A nanobody against a bacterial HicB family antitoxin

The surface that the nanobody covers on its target, a HicB family antitoxin from a bacterial type II toxin-antitoxin system, has two adjoining parts. One is formed by β-strands and their loops, where hydrophobic side chains lie beside acidic ones. The other is the alanine-rich face of a helix.

The target sequence is: MSRTLSSLRYAILISYSEIDQGWLADVPDLAHCTAFGHSPREALDELERALAAWMQAAKNESKPIPEPRARFDIDQR

The starting nanobody sequence is: QVQLQESGGGLVQAGGSLRLSCAASGRTFSTNVTGWFRQAPGKEREFVAAISRFRGTTKYVDSVKGRFTISRDNSKNTVYLEMNSLKPEDTAVYYCGAQKASTPSLDLEEYYGYWGQGTQVTVSS

Folding the sequences together gives this model.
Amino acid sequence: MSRTLSSLRYAILISYSEIDQGWLADVPDLAHCTAFGHSPREALDELERALAAWMQAAKNESKPIPEPRARFDIDQR
Amino acid sequence: QVQLQESGGGLVQAGGSLRLSCAASGRTFSTNVTGWFRQAPGKEREFVAAISRFRGTTKYVDSVKGRFTISRDNSKNTVYLEMNSLKPEDTAVYYCGAQKASTPSLDLEEYYGYWGQGTQVTVSS
Repeated sequence: MSRTLSSLRYAILISYSEIDQGWLADVPDLAHCTAFGHSPREALDELERALAAWMQAAKNESKPIPEPRARFDIDQR
Repeated sequence: QVQLQESGGGLVQAGGSLRLSCAASGRTFSTNVTGWFRQAPGKEREFVAAISRFRGTTKYVDSVKGRFTISRDNSKNTVYLEMNSLKPEDTAVYYCGAQKASTPSLDLEEYYGYWGQGTQVTVSS
């Protein structure tokens, strides 16, 4: 994949989950592309694997891959 | 390395309600999507409903929309299917499944890699 998180410019959200007692890494533009890890770094590493699987499934289903559109605006004024 | 156990099936009259439970054990944090499928005698197994662990996204087959509700209690690693206004056509063995990998689709059976043994739901007229 062209095909890593760093090369595709998707927004990535990493946050702590009290319920799961660990870190979630999510790509908001990609449906259900989320991973878990026991640290933020591990969650990001797992997200790379989830992205690879997600992209392969989308190709197999002949589904379009959404463009990166999600942004986190630090200053909205 | 995820095990799934269904419960809550039984016999109910048309118009009645049942709540199915799917309890997960093992490496449950490694699965994002849990869903329910059903298989009536002589038919192919069909998608009923699914929910994602982290975003809480749901999907339902059209024939159960408004009557069935899927929900998740992550602290108990359990997914529920509340079935209301049951019809004889809902009679089937209900299976809980979980997807092993991230995919864009909640409803494609081939993406479900873990399965329970099934629980019978029978709706009499």

Residues are numbered sequentially along each chain, not by an antibody scheme. Initially, CDR1 and CDR2 meet the target's strands and loops around Asp20, Leu24, Asp26, His32, Thr34 and Phe36, while CDR3 follows its helix from Ala50 to Glu61. All structures and binding outcomes here are computed predictions, not measurements. Each round mutates the nanobody and is compared with the reference, the best design up to that point.

The first round changes serine 102 and threonine 103 to isoleucine, proline 104 to arginine and leucine 106 to alanine. These CDR3 residues cover the target's His32, Ala50, Trp54, Ala57, Ala58 and Lys63. The combination is predicted to diminish binding, and the variant has no reliable placement. Larger side chains may crowd the helix, but no single mutation can be blamed.

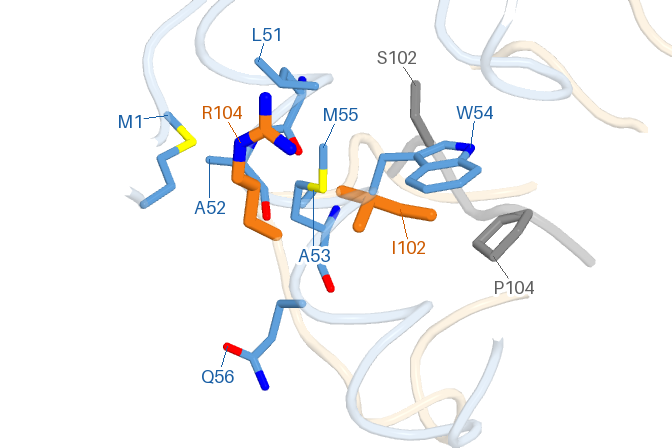
Proline 104 to arginine and serine 102 to isoleucine, overlaid on the reference pose near target Ala53 and Trp54, with old side chains gray, new ones orange and target residues blue. Here and below, any dashes link polar atoms that lie close in one sampled model; a bond that most other predictions lack is treated as absent in the text.

Round two changes tyrosine 111 to valine. The tyrosine lies against the target's Ala57 and Glu61 and hydrogen bonds to the latter. The modelled interface deteriorates, leaving the binding mode uncertain. Valine has neither the reach nor the hydroxyl, and both probably matter.

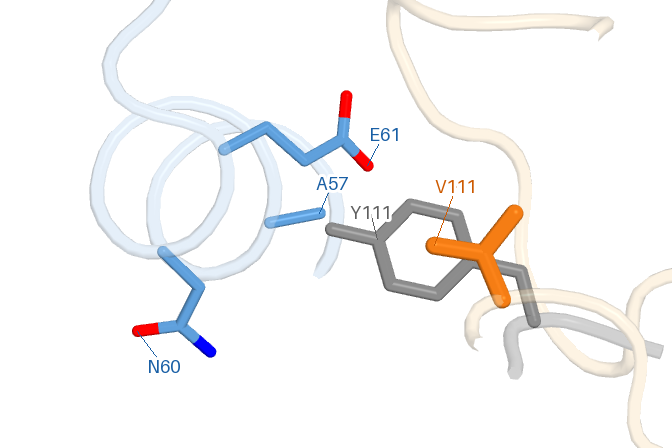
Tyrosine 111 to valine, beside target Ala57, Asn60 and Glu61.

Round three combines phenylalanine 54 to isoleucine with lysine 100 to aspartate. Phe54 rests on the target's Leu24 and Thr34, while Lys100 has no lasting contact. This variant is a poorer predicted binder and cannot be placed with confidence. Either the missing ring or the added negative charge near an acidic target could be responsible.

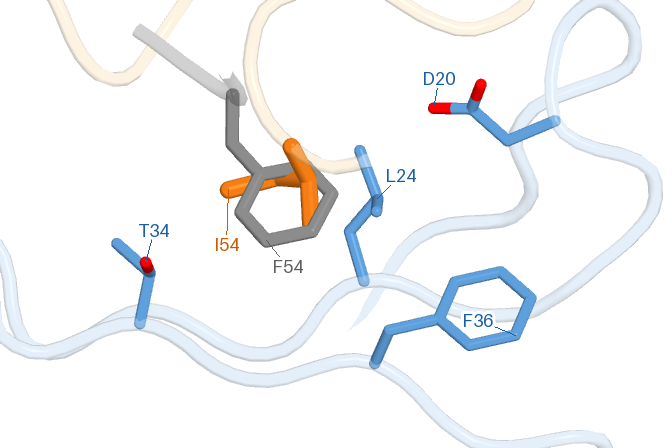
Phenylalanine 54 to isoleucine, near target Leu24, Thr34 and Phe36.

In round four, phenylalanine 29 goes to asparagine and proline 104 to valine. Phe29 touches the target's Phe36, and Pro104 nestles among its Trp54, Ala57, Ala58 and Lys63. The pair is expected to hurt, and no dependable pose emerges. An aromatic contact and proline's restraint on the loop disappear together, so their costs cannot be separated.

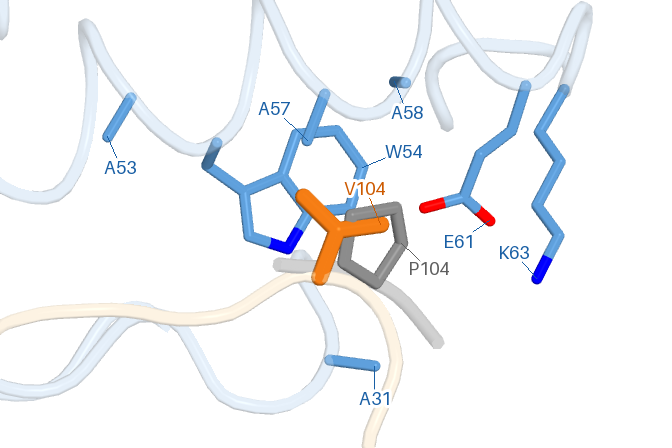
Proline 104 to valine, among target Trp54, Ala57, Ala58 and Lys63.

Round five changes asparagine 32 to valine, arginine 53 to tyrosine, threonine 103 to serine and leucine 108 to proline. Asn32 and Thr103 hydrogen bond with the target's His32, and Thr103 also touches its Ala57. Arg53 pairs with the target's Asp20, and Leu108 leans on its Glu61. Predicted binding is essentially unchanged, and the reference stays. The new residues at most graze the target, but the nanobody's Ser30 gains a hydrogen bond to Asp20 and its Thr31 settles on Thr34 and Ala35, which may compensate.

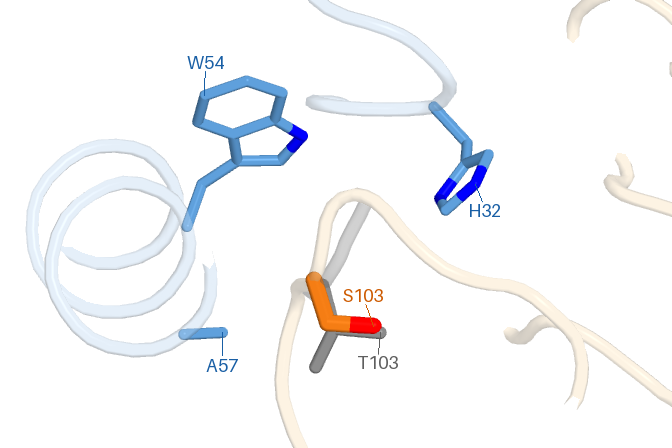
Threonine 103 to serine, near target His32, Trp54 and Ala57.

Round six changes alanine 101 to leucine, serine 102 and threonine 103 to tryptophan, and serine 105 to tyrosine. The original residues run along the target's helix, with Ala101 brushing Ala53 and Ser105 hydrogen bonding to Glu61 and Lys63. The mutations are predicted to destabilize the complex, whose geometry becomes unclear. So much added bulk may not fit a closely apposed loop.

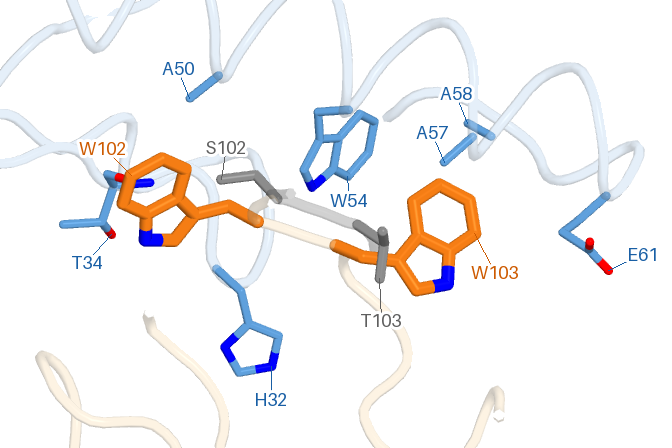
Serine 102 and threonine 103 to tryptophan, near target His32, Ala50, Trp54 and Ala57.

Round seven changes phenylalanine 29 to histidine, arginine 53 to proline, serine 102 to tyrosine and serine 105 to aspartate. The old residues engage, respectively, the target's Phe36, Asp20, Ala50 with Trp54, and Glu61 with Lys63. Predicted binding falls sharply, with no trustworthy pose. Crowding at position 102, repulsion from Glu61 and distortion of CDR2 by proline are all plausible causes.

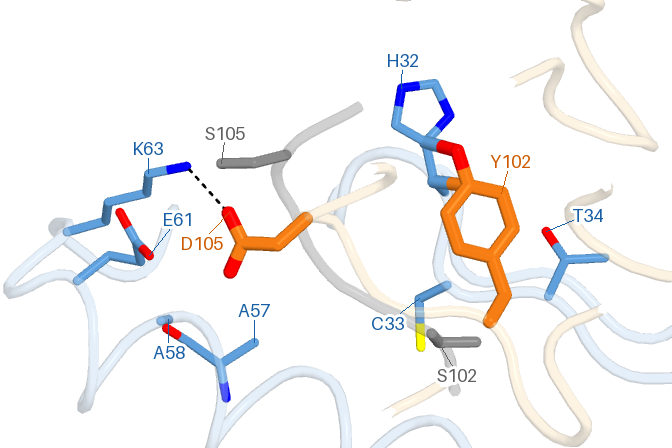
Serine 102 to tyrosine and serine 105 to aspartate, with target His32, Thr34, Glu61 and Lys63.

Round eight changes only serine 102 to lysine. The serine sits against the target's Ala50 and Trp54 and shares a backbone hydrogen bond with Trp54. The result is a far poorer predicted binder with no settled orientation. Where backbones approach this closely there is probably room only for a small side chain, consistent with the earlier variants bearing isoleucine, tryptophan or tyrosine here.

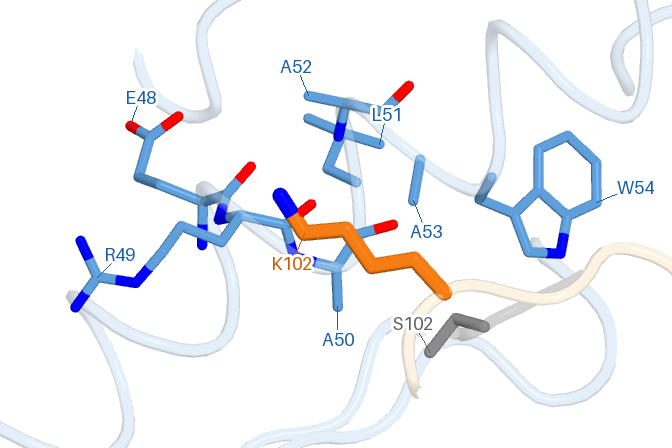
Serine 102 to lysine, overlaid on the reference pose beside target Ala50, Ala53 and Trp54.

Round nine changes threonine 103 to aspartate, at a residue that touches the target's Ala57 and bonds through its backbone to His32. This is expected to hurt binding, and the placement is again unreliable. A carboxylate is likely costly to bury against an alanine.

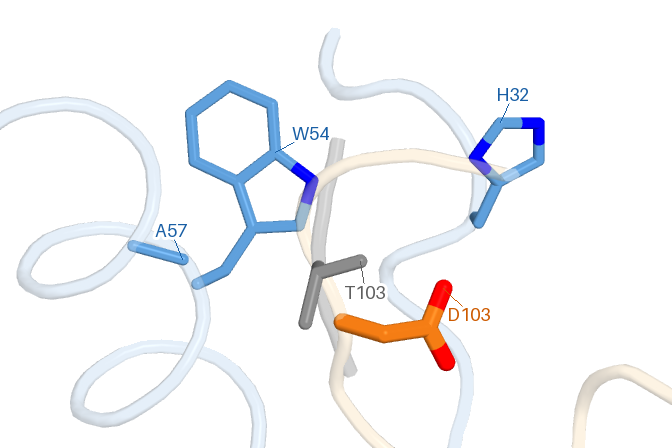
Threonine 103 to aspartate, overlaid on the reference pose near target His32, Trp54 and Ala57.

Round ten pairs threonine 28 to proline with serine 105 to tryptophan. Thr28 makes no stable contact, whereas Ser105 hydrogen bonds to the target's Glu61 and Lys63. The modelled interface improves, and this design becomes the reference. Trp105 spreads over the target's Ala57, Ala58, Glu61 and Lys63, while the nanobody's Phe54 reaches Phe36, its Pro104 leaves Ala57 and its Glu110 comes near Glu61. The broad indole is the likelier contributor, although Pro28, still out of contact, might stiffen CDR1.

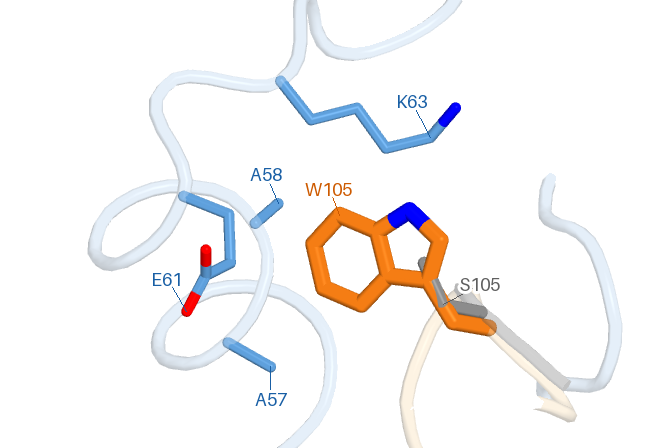
Serine 105 to tryptophan, with target Ala57, Ala58, Glu61 and Lys63.

Round eleven changes phenylalanine 29 to leucine, asparagine 32 to serine, arginine 53 to asparagine and arginine 55 to lysine. Phe29 meets the target's Phe36, Asn32 skims its His32 and Thr34, and the arginines form salt bridges with its Asp20 and Asp26. The set is predicted to destabilize the complex severely, and no credible pose remains. Disturbing both salt bridges at once may be the cause, since lysine keeps arginine's charge but not its hydrogen-bonding geometry.

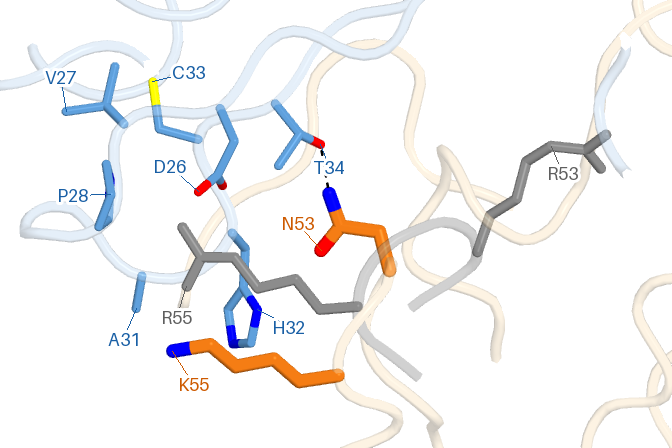
Arginine 55 to lysine and arginine 53 to asparagine, near target Asp26, His32 and Thr34.

Round twelve changes glutamate 110 to arginine, at a residue lying close to the target's Glu61. The mutation is predicted to boost binding greatly and is carried forward. Arg110 rests on Glu61 and forms a salt bridge with it, so repulsion has probably become attraction. In CDR2, Phe54 adds contact with the target's Ala35, and Arg55 with its Ser15 and Leu24. The nanobody's Phe29 leaves Phe36 and its Ser102 loses a bond to His32, suggesting that neither contact is essential.

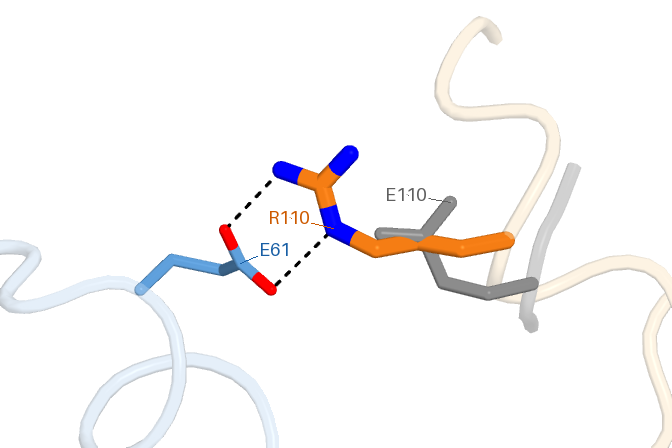
Glutamate 110 to arginine, beside target Glu61.

Round thirteen changes alanine 101 to phenylalanine, where the alanine only brushes the target's Ala53. The modelled interface deteriorates greatly. The ring lies on the target's Arg49, Ala50 and Ala53, and Phe29 and Arg53 gain contacts, but Phe54 loses the target's Ala35 and Phe36 and Arg55 loses Ser15. In this setting the ring seems to shift the nanobody at the expense of CDR2.

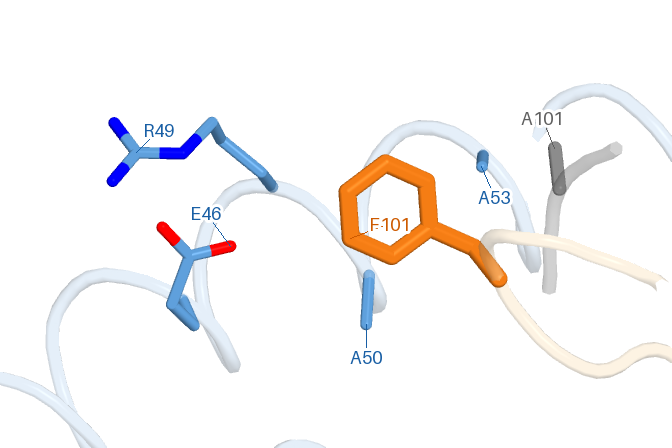
Alanine 101 to phenylalanine, near target Arg49, Ala50 and Ala53.

Round fourteen makes phenylalanine 54 to isoleucine by itself. The ring now spans the target's Leu24, Thr34, Ala35 and Phe36. Predicted binding diminishes. Ile54 keeps Leu24 and Thr34, and CDR1 gains contacts, but neighbouring Arg55 lets go of the target's Ser15 and Leu24. A flat ring may seat CDR2 on the strands better than a branched side chain does.

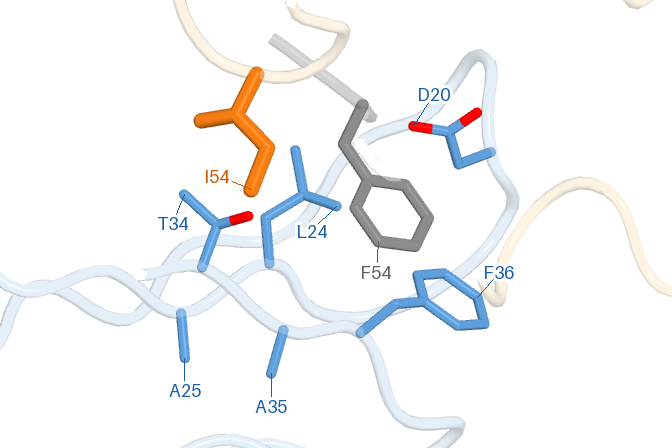
Phenylalanine 54 to isoleucine, against target Leu24, Thr34, Ala35 and Phe36.

Round fifteen joins lysine 100 to aspartate with threonine 103 to serine. Lys100 remains clear of the target, and Thr103 rests on its Ala57. The variant is a poorer predicted binder. Asp100 finds no partner, Ser103 makes only glancing contacts, and Arg55 loses the target's Ser15. The missing methyl group may matter, though the charge reversal could too, and Ser103 was tolerated in round five.

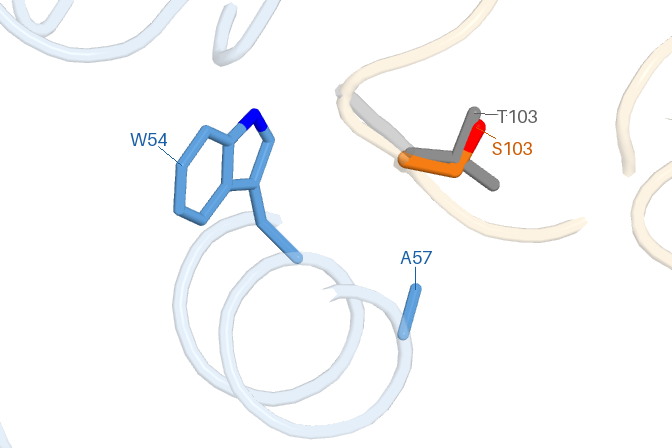
Threonine 103 to serine, beside target Trp54 and Ala57.

Round sixteen changes phenylalanine 54 to methionine, serine 102 and proline 104 to tryptophan, and leucine 106 to histidine. These residues cover the target's strands, helix and His32, respectively. Together the mutations are expected to hurt badly, and the nanobody's position is unresolved. Bulk at position 102 could suffice, judging by round eight.

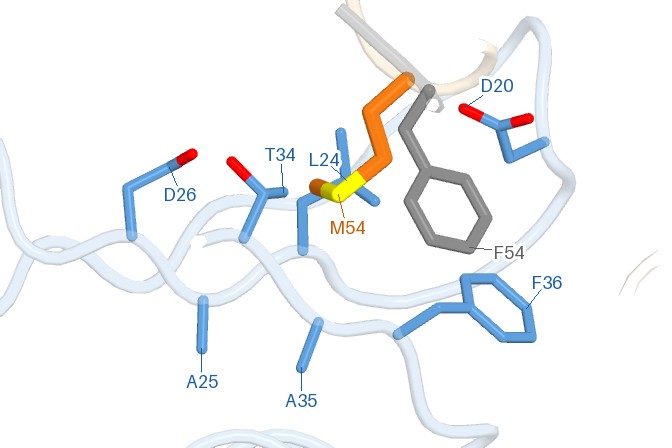
Phenylalanine 54 to methionine, overlaid on the reference pose near target Leu24, Thr34 and Phe36.

Round seventeen changes asparagine 32 to tyrosine, arginine 53 to lysine, threonine 57 to glutamate and alanine 101 to phenylalanine. Asn32 has no persistent contact, Arg53 and Ala101 graze the target's Thr34 and Ala53, and Thr57 lies on its His32. The set is predicted to stabilize the complex and becomes the reference. Lys53 hydrogen bonds to the backbone of the target's Thr34 and Glu57 to its His32, which may explain the gain, though neither is tested alone. Tyr32 stays out of contact. Phe101 now only skims Ala53, so its effect seems to depend on context.

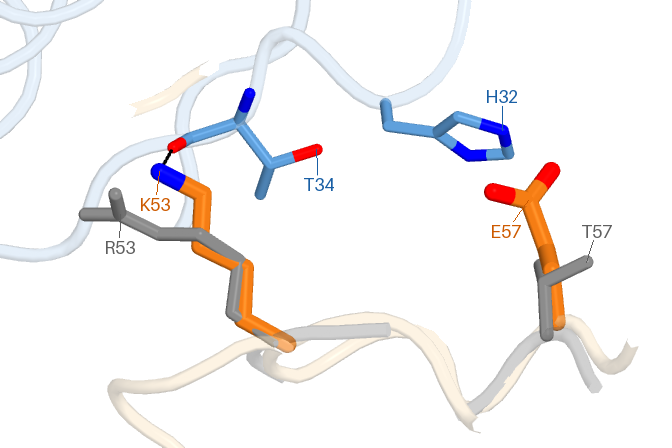
Arginine 53 to lysine and threonine 57 to glutamate, with target His32 and Thr34.

Round eighteen combines phenylalanine 54 to isoleucine with threonine 103 to serine. Phe54 covers the target's Asp20, Leu24, Thr34 and Phe36, and Thr103 its Ala57. The modelled interface deteriorates sharply. Ile54 still reaches much of the patch, so its own contacts hardly explain the drop. However, Ser103 makes only faint contact, and Arg55 again loses the target's Ser15 and Leu24, supporting the idea that the ring positions its neighbour.

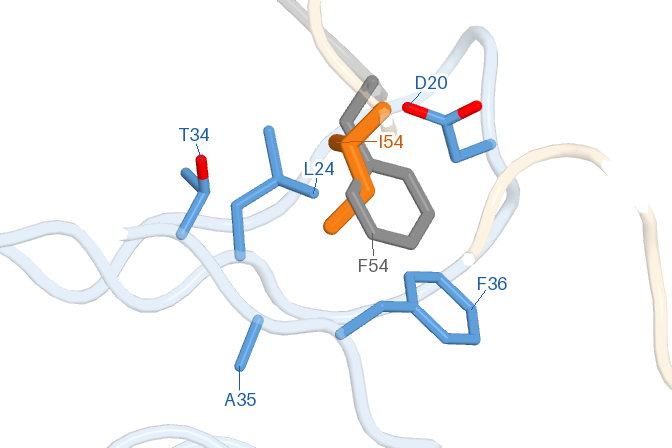
Phenylalanine 54 to isoleucine, among target Asp20, Leu24, Thr34 and Phe36.

The best design is that of round seventeen, a far better predicted binder than the start, with a confidently modelled interface. It carries Pro28, Tyr32, Lys53, Glu57, Phe101, Trp105 and Arg110.

Its sequence is: QVQLQESGGGLVQAGGSLRLSCAASGRPFSTYVTGWFRQAPGKEREFVAAISKFRGETKYVDSVKGRFTISRDNSKNTVYLEMNSLKPEDTAVYYCGAQKFSTPWLDLERYYGYWGQGTQVTVSS

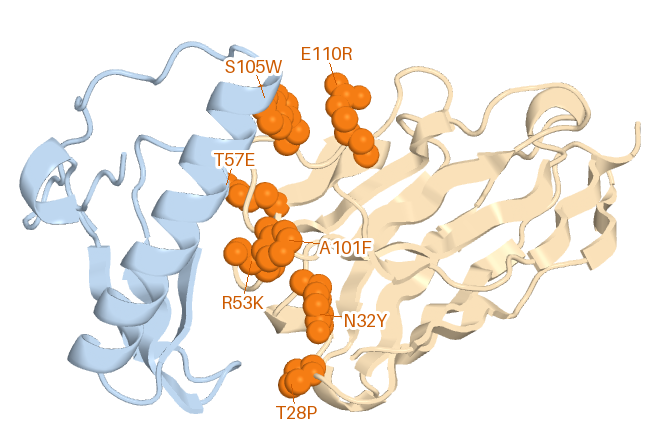
The final complex, with the target pale blue, the nanobody pale orange and side chains that differ from the start as orange spheres.

Along the target's helix, the predictions favor a small residue at nanobody position 102, next to Ala50 and Trp54, followed by Thr103 and Pro104 fitting closely against Ala57 and Ala58. They favor surrounding the target's Glu61 with a broad aromatic at 105, a positive charge at 110 and a hydrogen-bonding tyrosine at 111. On the strand side they favor phenylalanine at 54 over the target's Leu24, Thr34 and Phe36, and arginine at 55 pairing with its Asp26 and Ser15. More tentatively, they favor Lys53 bonding to the target's Thr34, and Glu57 and Leu106 meeting its His32. They argue against bulk at 102, an acid at 103 or 110, and losing the rings at 54 or 111, and they suggest that a ring at 101 is tolerated only alongside other mutations.